Researcher: The binder covers a helix and the neighbouring strands of a type II toxin-antitoxin system HicB family antitoxin from Erythrobacteraceae. It is a nanobody, and both chains are numbered sequentially, with no antibody scheme.

Target sequence: MPQQFYPAILYPSDQDGLFGVVVPGINVNVSASSEEAALQMAAAVLQDVIDDLASDDAGIPQPLKRADIEPNGGTIVLLPATMPGQSKRINITMDEDLIRRIDTVASNRSAFLASAARAQLAARG

Starting binder: QVQLQESGGGLVQPGGSLRLSCAASGTNIGLVQMGWYRQAPGKERELVASIVRSSPIQYAESVEGRFTISRDNVKNTLYLQMNSLKPEDTAMYYCRDFFHKSWGQGTQVTVSS

Modelled complex:
């Protein structure tokens, strides 16, 4: 699966001590108590958003060019994202209690499962 | 418009537990970063916990291991389970939608013997 890099804007800490990260062009806007945590959160959310768009068969916005970005006091950084392949509907059997737990925390069951599978594959190298 | 309504605060003895709720409308709490802040008298408002999609949950160091943030996407409700409460947890607790920059009205938690 191809990897693309999305420019993001990392802002200095606000009055609450939180660092914000925004990925222009693709509704990612998160805050965390450190720059590292904010960037890690933004990368995870960016991947979840891309996976949601793919599972809904929606168009995935391309990364903006740097010339088109207004940093507004922030620093432009690049976040990696794995572009999904063509989606296929599959049928699986899973314990009902596990399904319920997933549905409690996830907005999209298919996206949650795809993200979990990618994480497991990455761990195995 | 986003509306956030906190509830579940009250007076509790040290070591006790409370569960705060934040009923949300005008936003999908499963898709945006949500969190709990608190403000003690004379202090700055501080982040207690936040949750967004599948990313790791954030907790303030002072509450880690004692507080648990969660949400129910069907009820569109955010929760904060507070265990092993200490007097220093006394504060007004606020629910926040980070994406819409919206705040609830707050619910008072008082931990006193």
């Amino acid at each position: 699966m191809p990897q693309q890099f999305y420019p993001a804007i990392l802002y200095p800490s606000d009055q609450d001590g939180l660092f914000g990260v925004v990925v222009p062009g693709i509704n990612v806007n998160v805050s965390a108590s450190s720059e590292e945590a904010a960037l890690q959160m933004a990368a995870a959310v960016l991947q979840d958003v891309i996976d949601d768009l793919a599972s809904d068969d929606a168009g995935i916005p391309q990364p903006l060019k740097r010339a088109d970005i207004e940093p507004n006091g922030g620093t432009i950084v690049l976040l990696p994202a794995t572009m999904p392949g063509q989606s296929k509907r599959i049928n699986i059997t899973m314990d009902e209690d596990l399904i319920r737990r997933i549905d409690t925390v996830a907005s999209n069951r298919s996206a949650f499962l795809a993200s979990a599978a990618r994480a497991q594959l990455a761990a195995r190298g | 418009q986003v509306q956030l309504q906190e509830s579940g605060g009250g007076l509790v003895q040290p070591g006790g537990s409370l569960r705060l709720s934040c009923a949300a409308s005008g936003t999908n709490i499963g898709l945006v970063q949500m969190g709990w802040y608190r403000q003690a008298p004379g202090k700055e408002r501080e982040l207690v916990a936040s949750i967004v999609r599948s990313s790791p949950i954030q907790y303030a160091e002072s509450v880690e291991g004692r507080f648990t943030i969660s949400r129910d996407n069907v009820k569109n409700t955010l929760y904060l389970q507070m265990n092993s409460l200490k007097p220093e947890d006394t504060a007004m607790y606020y629910c926040r939608d980070f994406f819409h920059k919206s705040w609830g009205q707050g619910t008072q938690v008082t931990v006193s013997s």

How do they meet?

Modeller: All structures and binding outcomes here are computed, not measured. The binder's CDR2 lies along the target helix: Val52 and Gln58 rest on target Met41, Ser54 hydrogen-bonds to target Asp48, and Arg53 forms a salt bridge with target Asp52. Binder Gln33 in CDR1, and Phe98 and Phe99 in CDR3, meet the strands. Framework Arg71 and Asn73 hydrogen-bond to the target backbone at Val105 and Ala106.

Researcher: For the first trial, should the binder mutation S55R bind worse than the starting design?

Modeller: No, it is predicted to bind about the same. Binder Ser55 only grazes the helix, while arginine lies against target Ala44 and forms a salt bridge with Asp48. Binder Ile57 picks up target Met41, but Gln58 loses it, and Ser54 gives up its hydrogen bond. Gains and losses may cancel, and the start remains the running best.

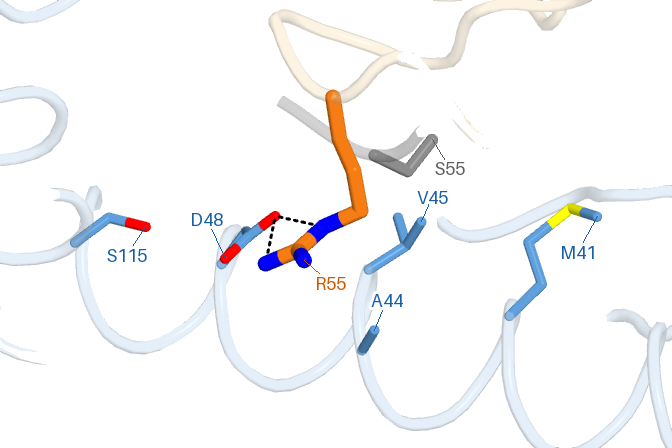
S55R near target Met41, Ala44, Val45 and Asp48, with the old side chain gray, the new one orange and target residues blue. Here and below, any dashes link polar atoms that lie close in one sampled model; a bond that most other predictions lack is treated as absent in the text.

Researcher: Is V52L/Q58E worth pursuing for binding?

Modeller: Yes, it is predicted to bind better and becomes the running best. Binder Leu52 keeps target Val45 but lets go of Met41. Glu58 also leaves Met41, settling against target Ala32 and Ser33 and hydrogen-bonding to the serine's side chain and backbone. Binder Ile57 now packs against target Val30 and Met41, though Ser54 loses its bond to target Asp48. A carboxylate is a good acceptor for hydroxyl and amide groups, which may help, but neither mutation is isolated.

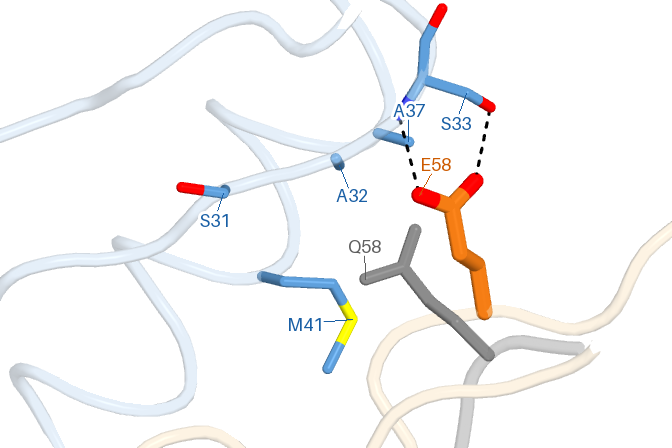
Q58E beside target Ala32, Ser33, Ala37 and Met41.

Researcher: Suppose someone swaps in L52F. Is that an upgrade?

Modeller: No, a predicted downgrade. Binder Leu52 rests on target Val45, and with phenylalanine the complex has no reliable pose. Both side chains are hydrophobic, so the rigid, bulkier ring may simply fit poorly here.

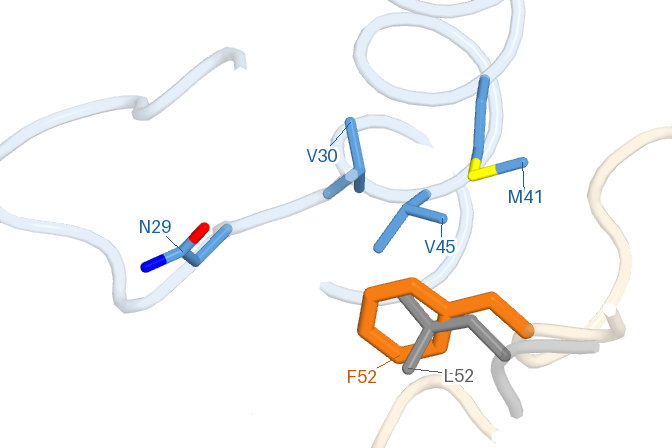
L52F near target Val30, Met41 and Val45.

Researcher: Characterise the binding outcome of P56I.

Modeller: Severely impaired binding is predicted, with no dependable placement of the binder. Its Pro56 only brushes target Met41, so lost contacts don't explain this. A β-branched residue may disfavour the turn CDR2 makes here.

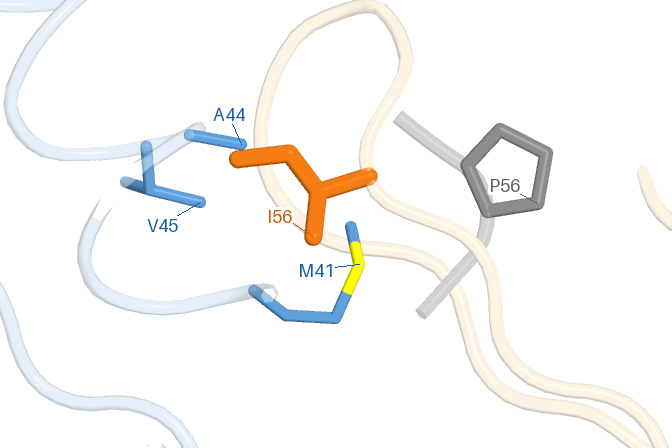
P56I laid onto the earlier pose, near target Met41, Ala44 and Val45.

Researcher: Should L52V/E58I bind worse than the running best?

Modeller: Yes, it is predicted to be worse, and the pose is uncertain. Valine shortens the binder side chain facing target Val45, and isoleucine cannot make Glu58's hydrogen bonds to target Ser33. The starting binder docks with Val52, which casts suspicion on Ile58, though both change together here.

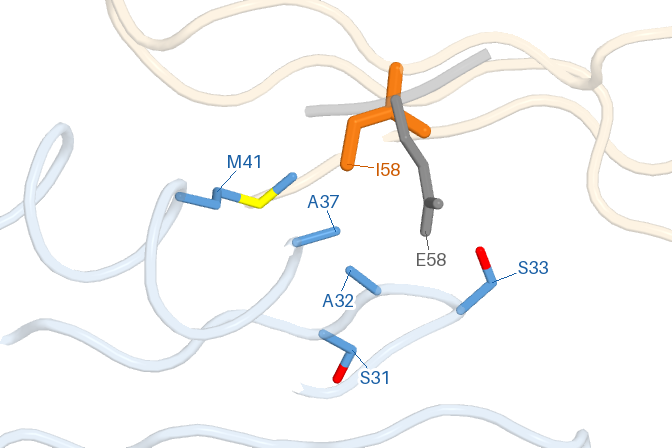
E58I beside target Ala32, Ser33 and Met41.

Researcher: Is R53D/I57L worth pursuing?

Modeller: No, predicted binding is far worse, and no convincing complex emerges. In the running best, binder Arg53 forms salt bridges with target Asp48 and Asp52 and leans on Val49. Aspartate would plausibly be repelled there. Leucine also reshapes the binder side chain touching target Val30 and Met41, so the blame cannot be divided.

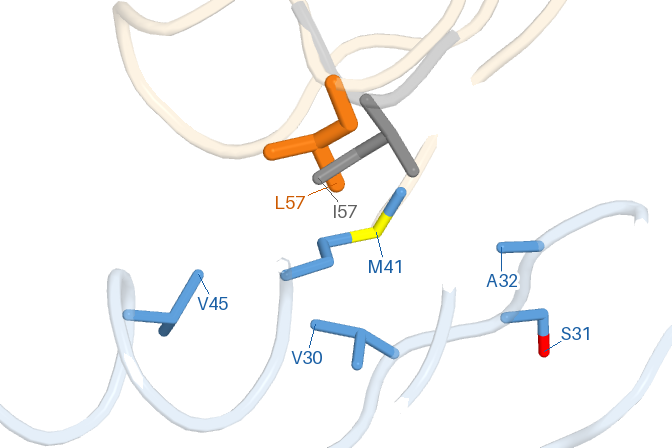
I57L near target Val30, Met41 and Val45.

Researcher: Would swapping in L52D/S54W be an upgrade?

Modeller: No, a large predicted downgrade, without a trustworthy pose. Aspartate puts a charge where binder Leu52 meets hydrophobic target Val45, and tryptophan adds considerable bulk where binder Ser54 sits against target Phe112. Either could be costly.

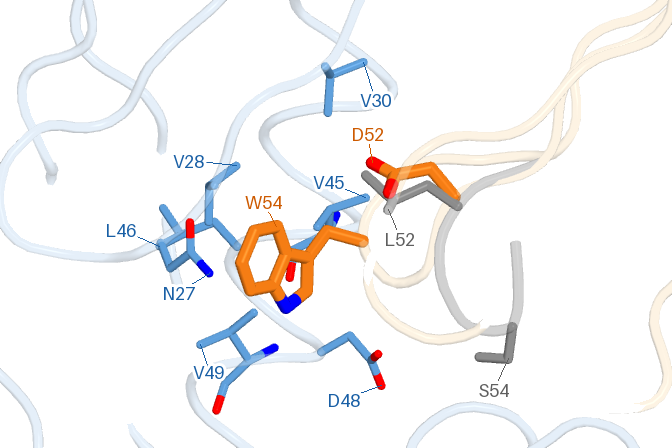
L52D/S54W laid onto the earlier pose, near target Val30, Val45, Asp48 and Val49.

Researcher: How would you characterise V32T/R53G/S54K?

Modeller: Predicted binding is strongly impaired, and the docking is unresolved. Binder Val32 has no consistent target contact to lose. Glycine removes Arg53's salt bridges to the helix, and lysine replaces the small serine beside target Phe112. Losing the arginine is a plausible cause, but this combination doesn't establish it.

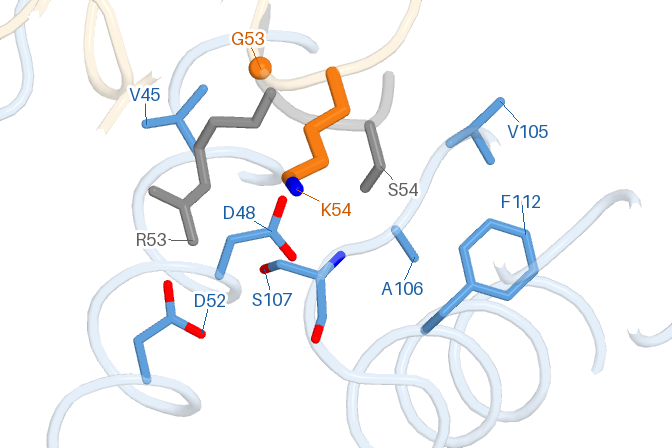
R53G and S54K near target Asp48, Asp52 and Phe112.

Researcher: Do you expect S55G/F98M to bind worse than the running best?

Modeller: Yes, far worse in the prediction, with no settled pose. Binder Phe98 lies against target Leu18 and Ser31, and flexible methionine may replace that flat ring poorly. Binder Ser55 has little contact to lose, but glycine could loosen the loop.

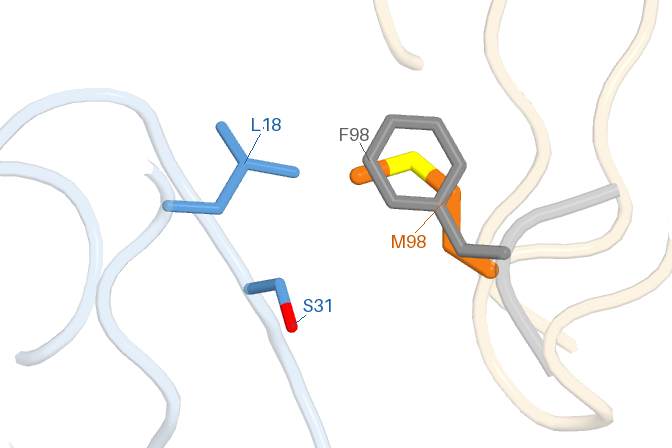
F98M beside target Leu18 and Ser31.

Researcher: Is P56I/I57V worth following up?

Modeller: No, it is predicted to bind far worse, and the binder cannot be placed reliably. Valine trims binder Ile57 where it meets target Val30 and Met41. Since P56I alone already causes a large drop, this says little about the valine.

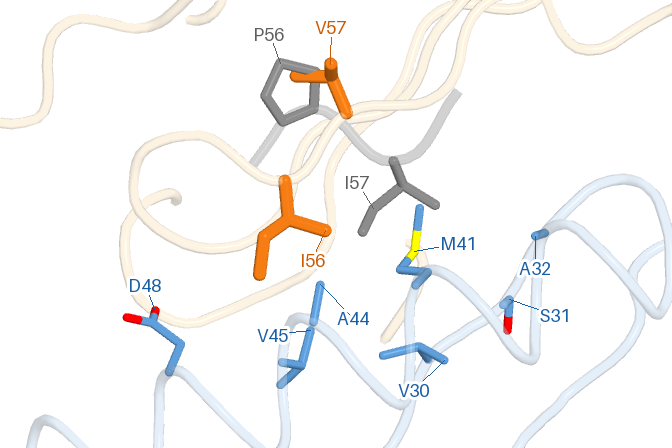
P56I/I57V near target Val30, Met41 and Val45.

Researcher: Suppose Q33L/I57V goes in. An upgrade?

Modeller: No, a steep predicted downgrade, and the arrangement is uncertain. Binder Gln33 packs against target Ser31 and hydrogen-bonds to its backbone. A leucine side chain cannot make that bond and may leave the strand's polar group unpartnered. Shortening binder Ile57 could contribute too.

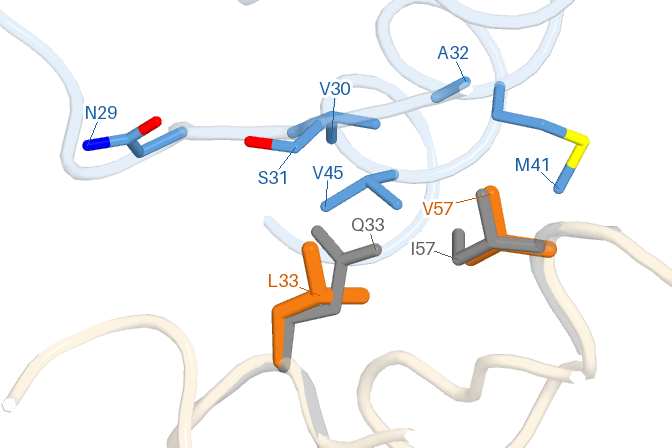
Q33L/I57V laid onto the earlier pose, near target Val30, Ser31 and Met41.

Researcher: Characterise the outcome of S55Y/R96H.

Modeller: Predicted binding is essentially unchanged, so the running best stays. Binder Tyr55 spreads over target Met41, Ala44 and Asp48, far beyond the serine's reach. Meanwhile His96 loses the salt bridge that binder Arg96 makes with target Asp16. The effects may offset each other, or both may be small.

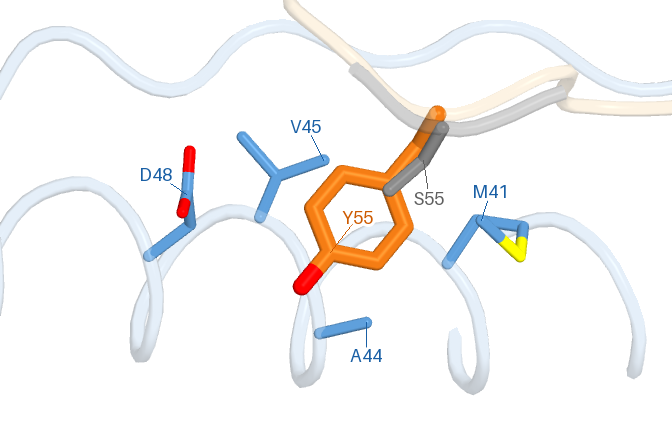
S55Y beside target Met41, Ala44 and Asp48.

Researcher: Should S55R, now added to V52L/Q58E, bind worse than the running best?

Modeller: No, it is predicted to bind far better and becomes the running best. As before, binder Arg55 lies on target Ala44 and pairs with Asp48, whose salt bridge to binder Arg53 is lost. This time Arg55 also hydrogen-bonds to target Ser115. The background evidently matters: binder Ser54's bond to Asp48 is already gone, and Glu58 may hold the loop where arginine is more useful.

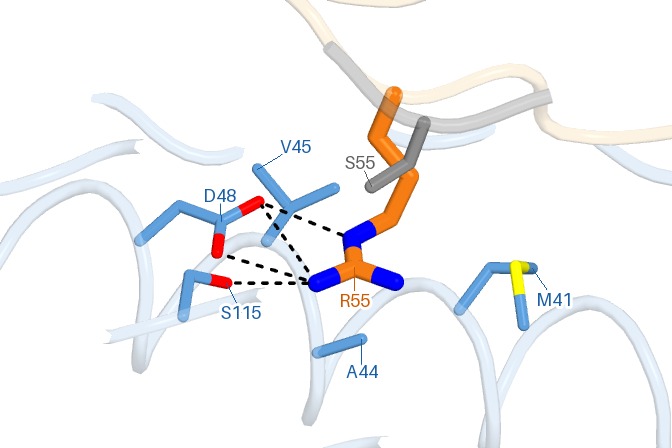
S55R near target Ala44, Asp48 and Ser115.

Researcher: Is L52T/S54N worth pursuing?

Modeller: No, predicted binding is much worse, with no credible pose. Binder Leu52 now spans target Val30 and Val45, and smaller, polar threonine probably covers them poorly. Binder Ser54 only skims target Val105, so its contacts say little about the asparagine's share.

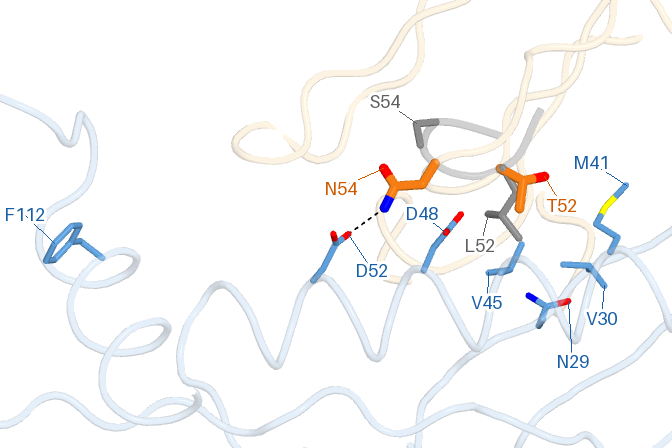
L52T/S54N near target Val30, Val45 and Asp48.

Researcher: Would R96G/F99L be an upgrade?

Modeller: No, a major predicted downgrade, leaving the binder's position in doubt. Glycine removes binder Arg96's salt bridge to target Asp16, while Phe99 has only a slight contact with target Asn29. The earlier histidine variant loses that bridge yet still docks, so altered CDR3 shape may matter more than the charge.

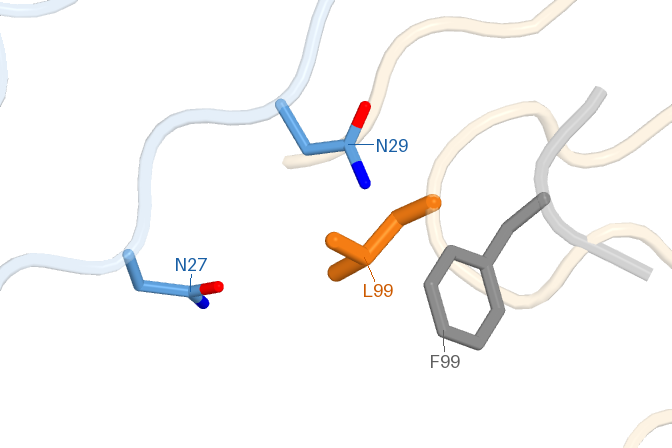
F99L near target Asn27 and Asn29.

Researcher: Characterise the binding outcome of S54K/P56G/F99Y.

Modeller: Improved binding is predicted, making this the running best. The pose shifts. Binder Lys54 and Arg55 make backbone hydrogen bonds with target Asp48, Arg53 and Arg55 pack against it, and Arg55's salt bridges now include target Asp51. Binder Gly56 lightly skims the helix, and Tyr99 has no lasting contact. Binder Ile57 loses its packing on target Val30 and Met41, and Gln33 its packing on target Ser31. Glycine may allow a turn that isoleucine resists, bringing a more positive loop onto the acidic patch, but no single mutation can be credited.

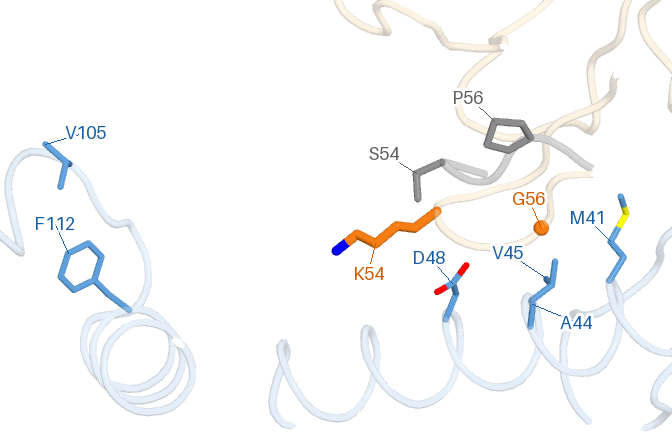
S54K and P56G near target Met41, Ala44, Val45 and Asp48.

Researcher: Should R55V bind worse than the running best?

Modeller: Yes, it is predicted to be worse. Binder Val55 packs against target Ala44, Val45 and Asp48, but loses the arginine's backbone hydrogen bond and its salt bridges with Asp48 and Asp51. Binder Arg53 and Lys54 trade their earlier contacts with Asp48 for salt bridges, which apparently doesn't compensate. In this pose, reach and positive charge seem to count for more than packing alone.

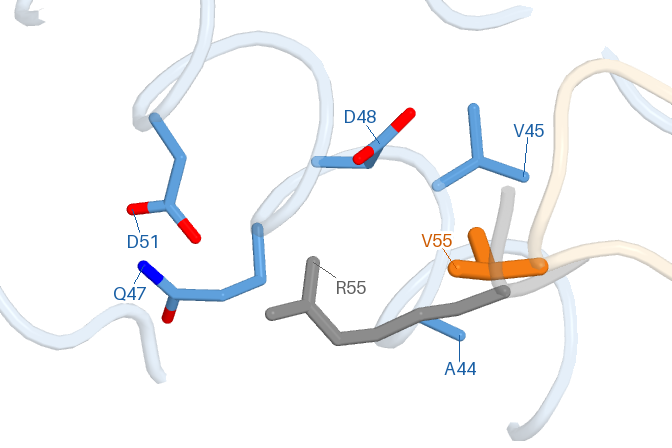
R55V near target Ala44, Val45, Asp48 and Asp51.

Researcher: Is I57V by itself worth pursuing?

Modeller: Not for binding, which is predicted to be about the same, so Ile57 stays. Either binder residue only grazes target Met41. The earlier pairs containing I57V start from a pose where this position packs more closely, so the tolerance may not extend to them.

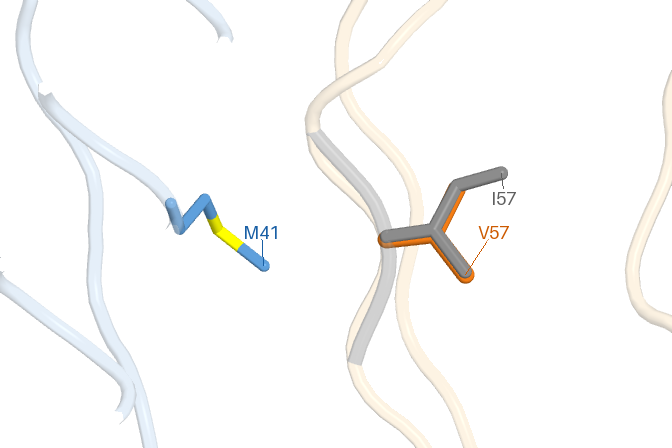
I57V beside target Met41.

Researcher: Suppose someone swaps in R55D/E58Y/F98Y. Is that an upgrade?

Modeller: No, a large predicted downgrade, with no reliable complex. Binder Asp55 would face the like charges of target Asp48 and Asp51. Tyrosine replaces the binder glutamate that fits against target Ala32 and Ala37 and bonds to Ser33, and Tyr98 adds a hydroxyl near hydrophobic target Leu18. Any of these could contribute.

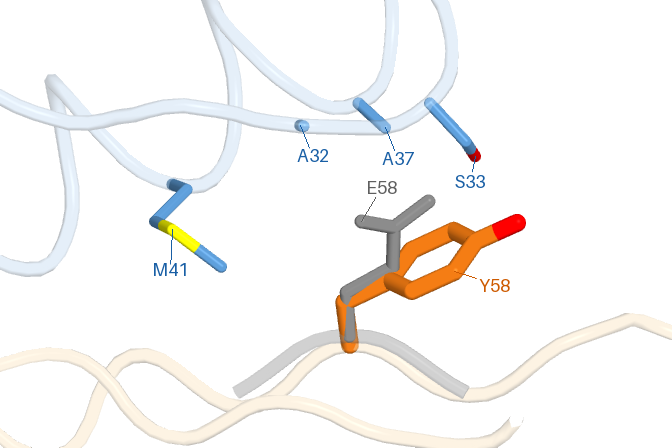
E58Y laid onto the earlier pose, near target Ala32, Ser33 and Ala37.

Researcher: Which design is best overall?

Modeller: The one carrying V52L/S54K/S55R/P56G/Q58E/F99Y. It is predicted to bind far better than the start, with a confidently modelled interface.

Final binder: QVQLQESGGGLVQPGGSLRLSCAASGTNIGLVQMGWYRQAPGKERELVASILRKRGIEYAESVEGRFTISRDNVKNTLYLQMNSLKPEDTAMYYCRDFYHKSWGQGTQVTVSS

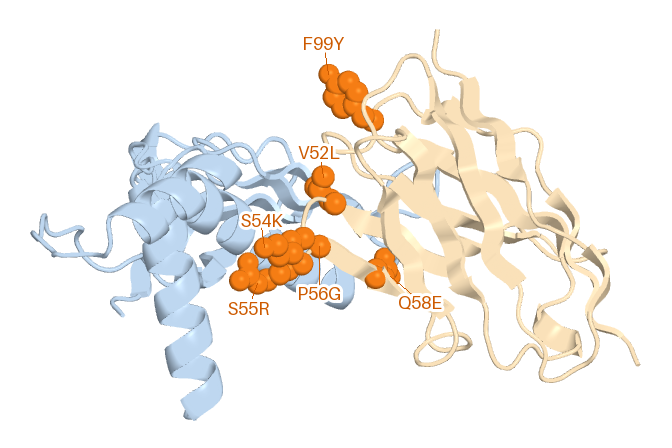
The whole final complex, with the target pale blue, the binder pale orange and side chains that differ from the start as orange spheres.

Researcher: What does this target want from a binder?

Modeller: The predictions favour a positively charged CDR2 against the acidic helix: binder Arg53 for target Asp52, Arg55 for target Asp48 and Asp51, and Lys54 alongside. They favour a medium aliphatic residue such as leucine at binder position 52, over target Val45, and glutamate at 58, hydrogen-bonding to target Ser33. Proline or glycine suits position 56, while 57 accepts isoleucine or valine in the final pose. Around this core, the best design keeps binder Gln33 on the backbone of target Ser31, Phe98 on target Leu18 and Arg96 paired with target Asp16.

Single mutations argue against phenylalanine at binder position 52, isoleucine at 56 and valine at 55. Acidic residues at 53 or 55, polar ones at 52 and loss of the hydrogen-bonding side chains at 33 or 58 also look best avoided, though that evidence comes only from combined mutations.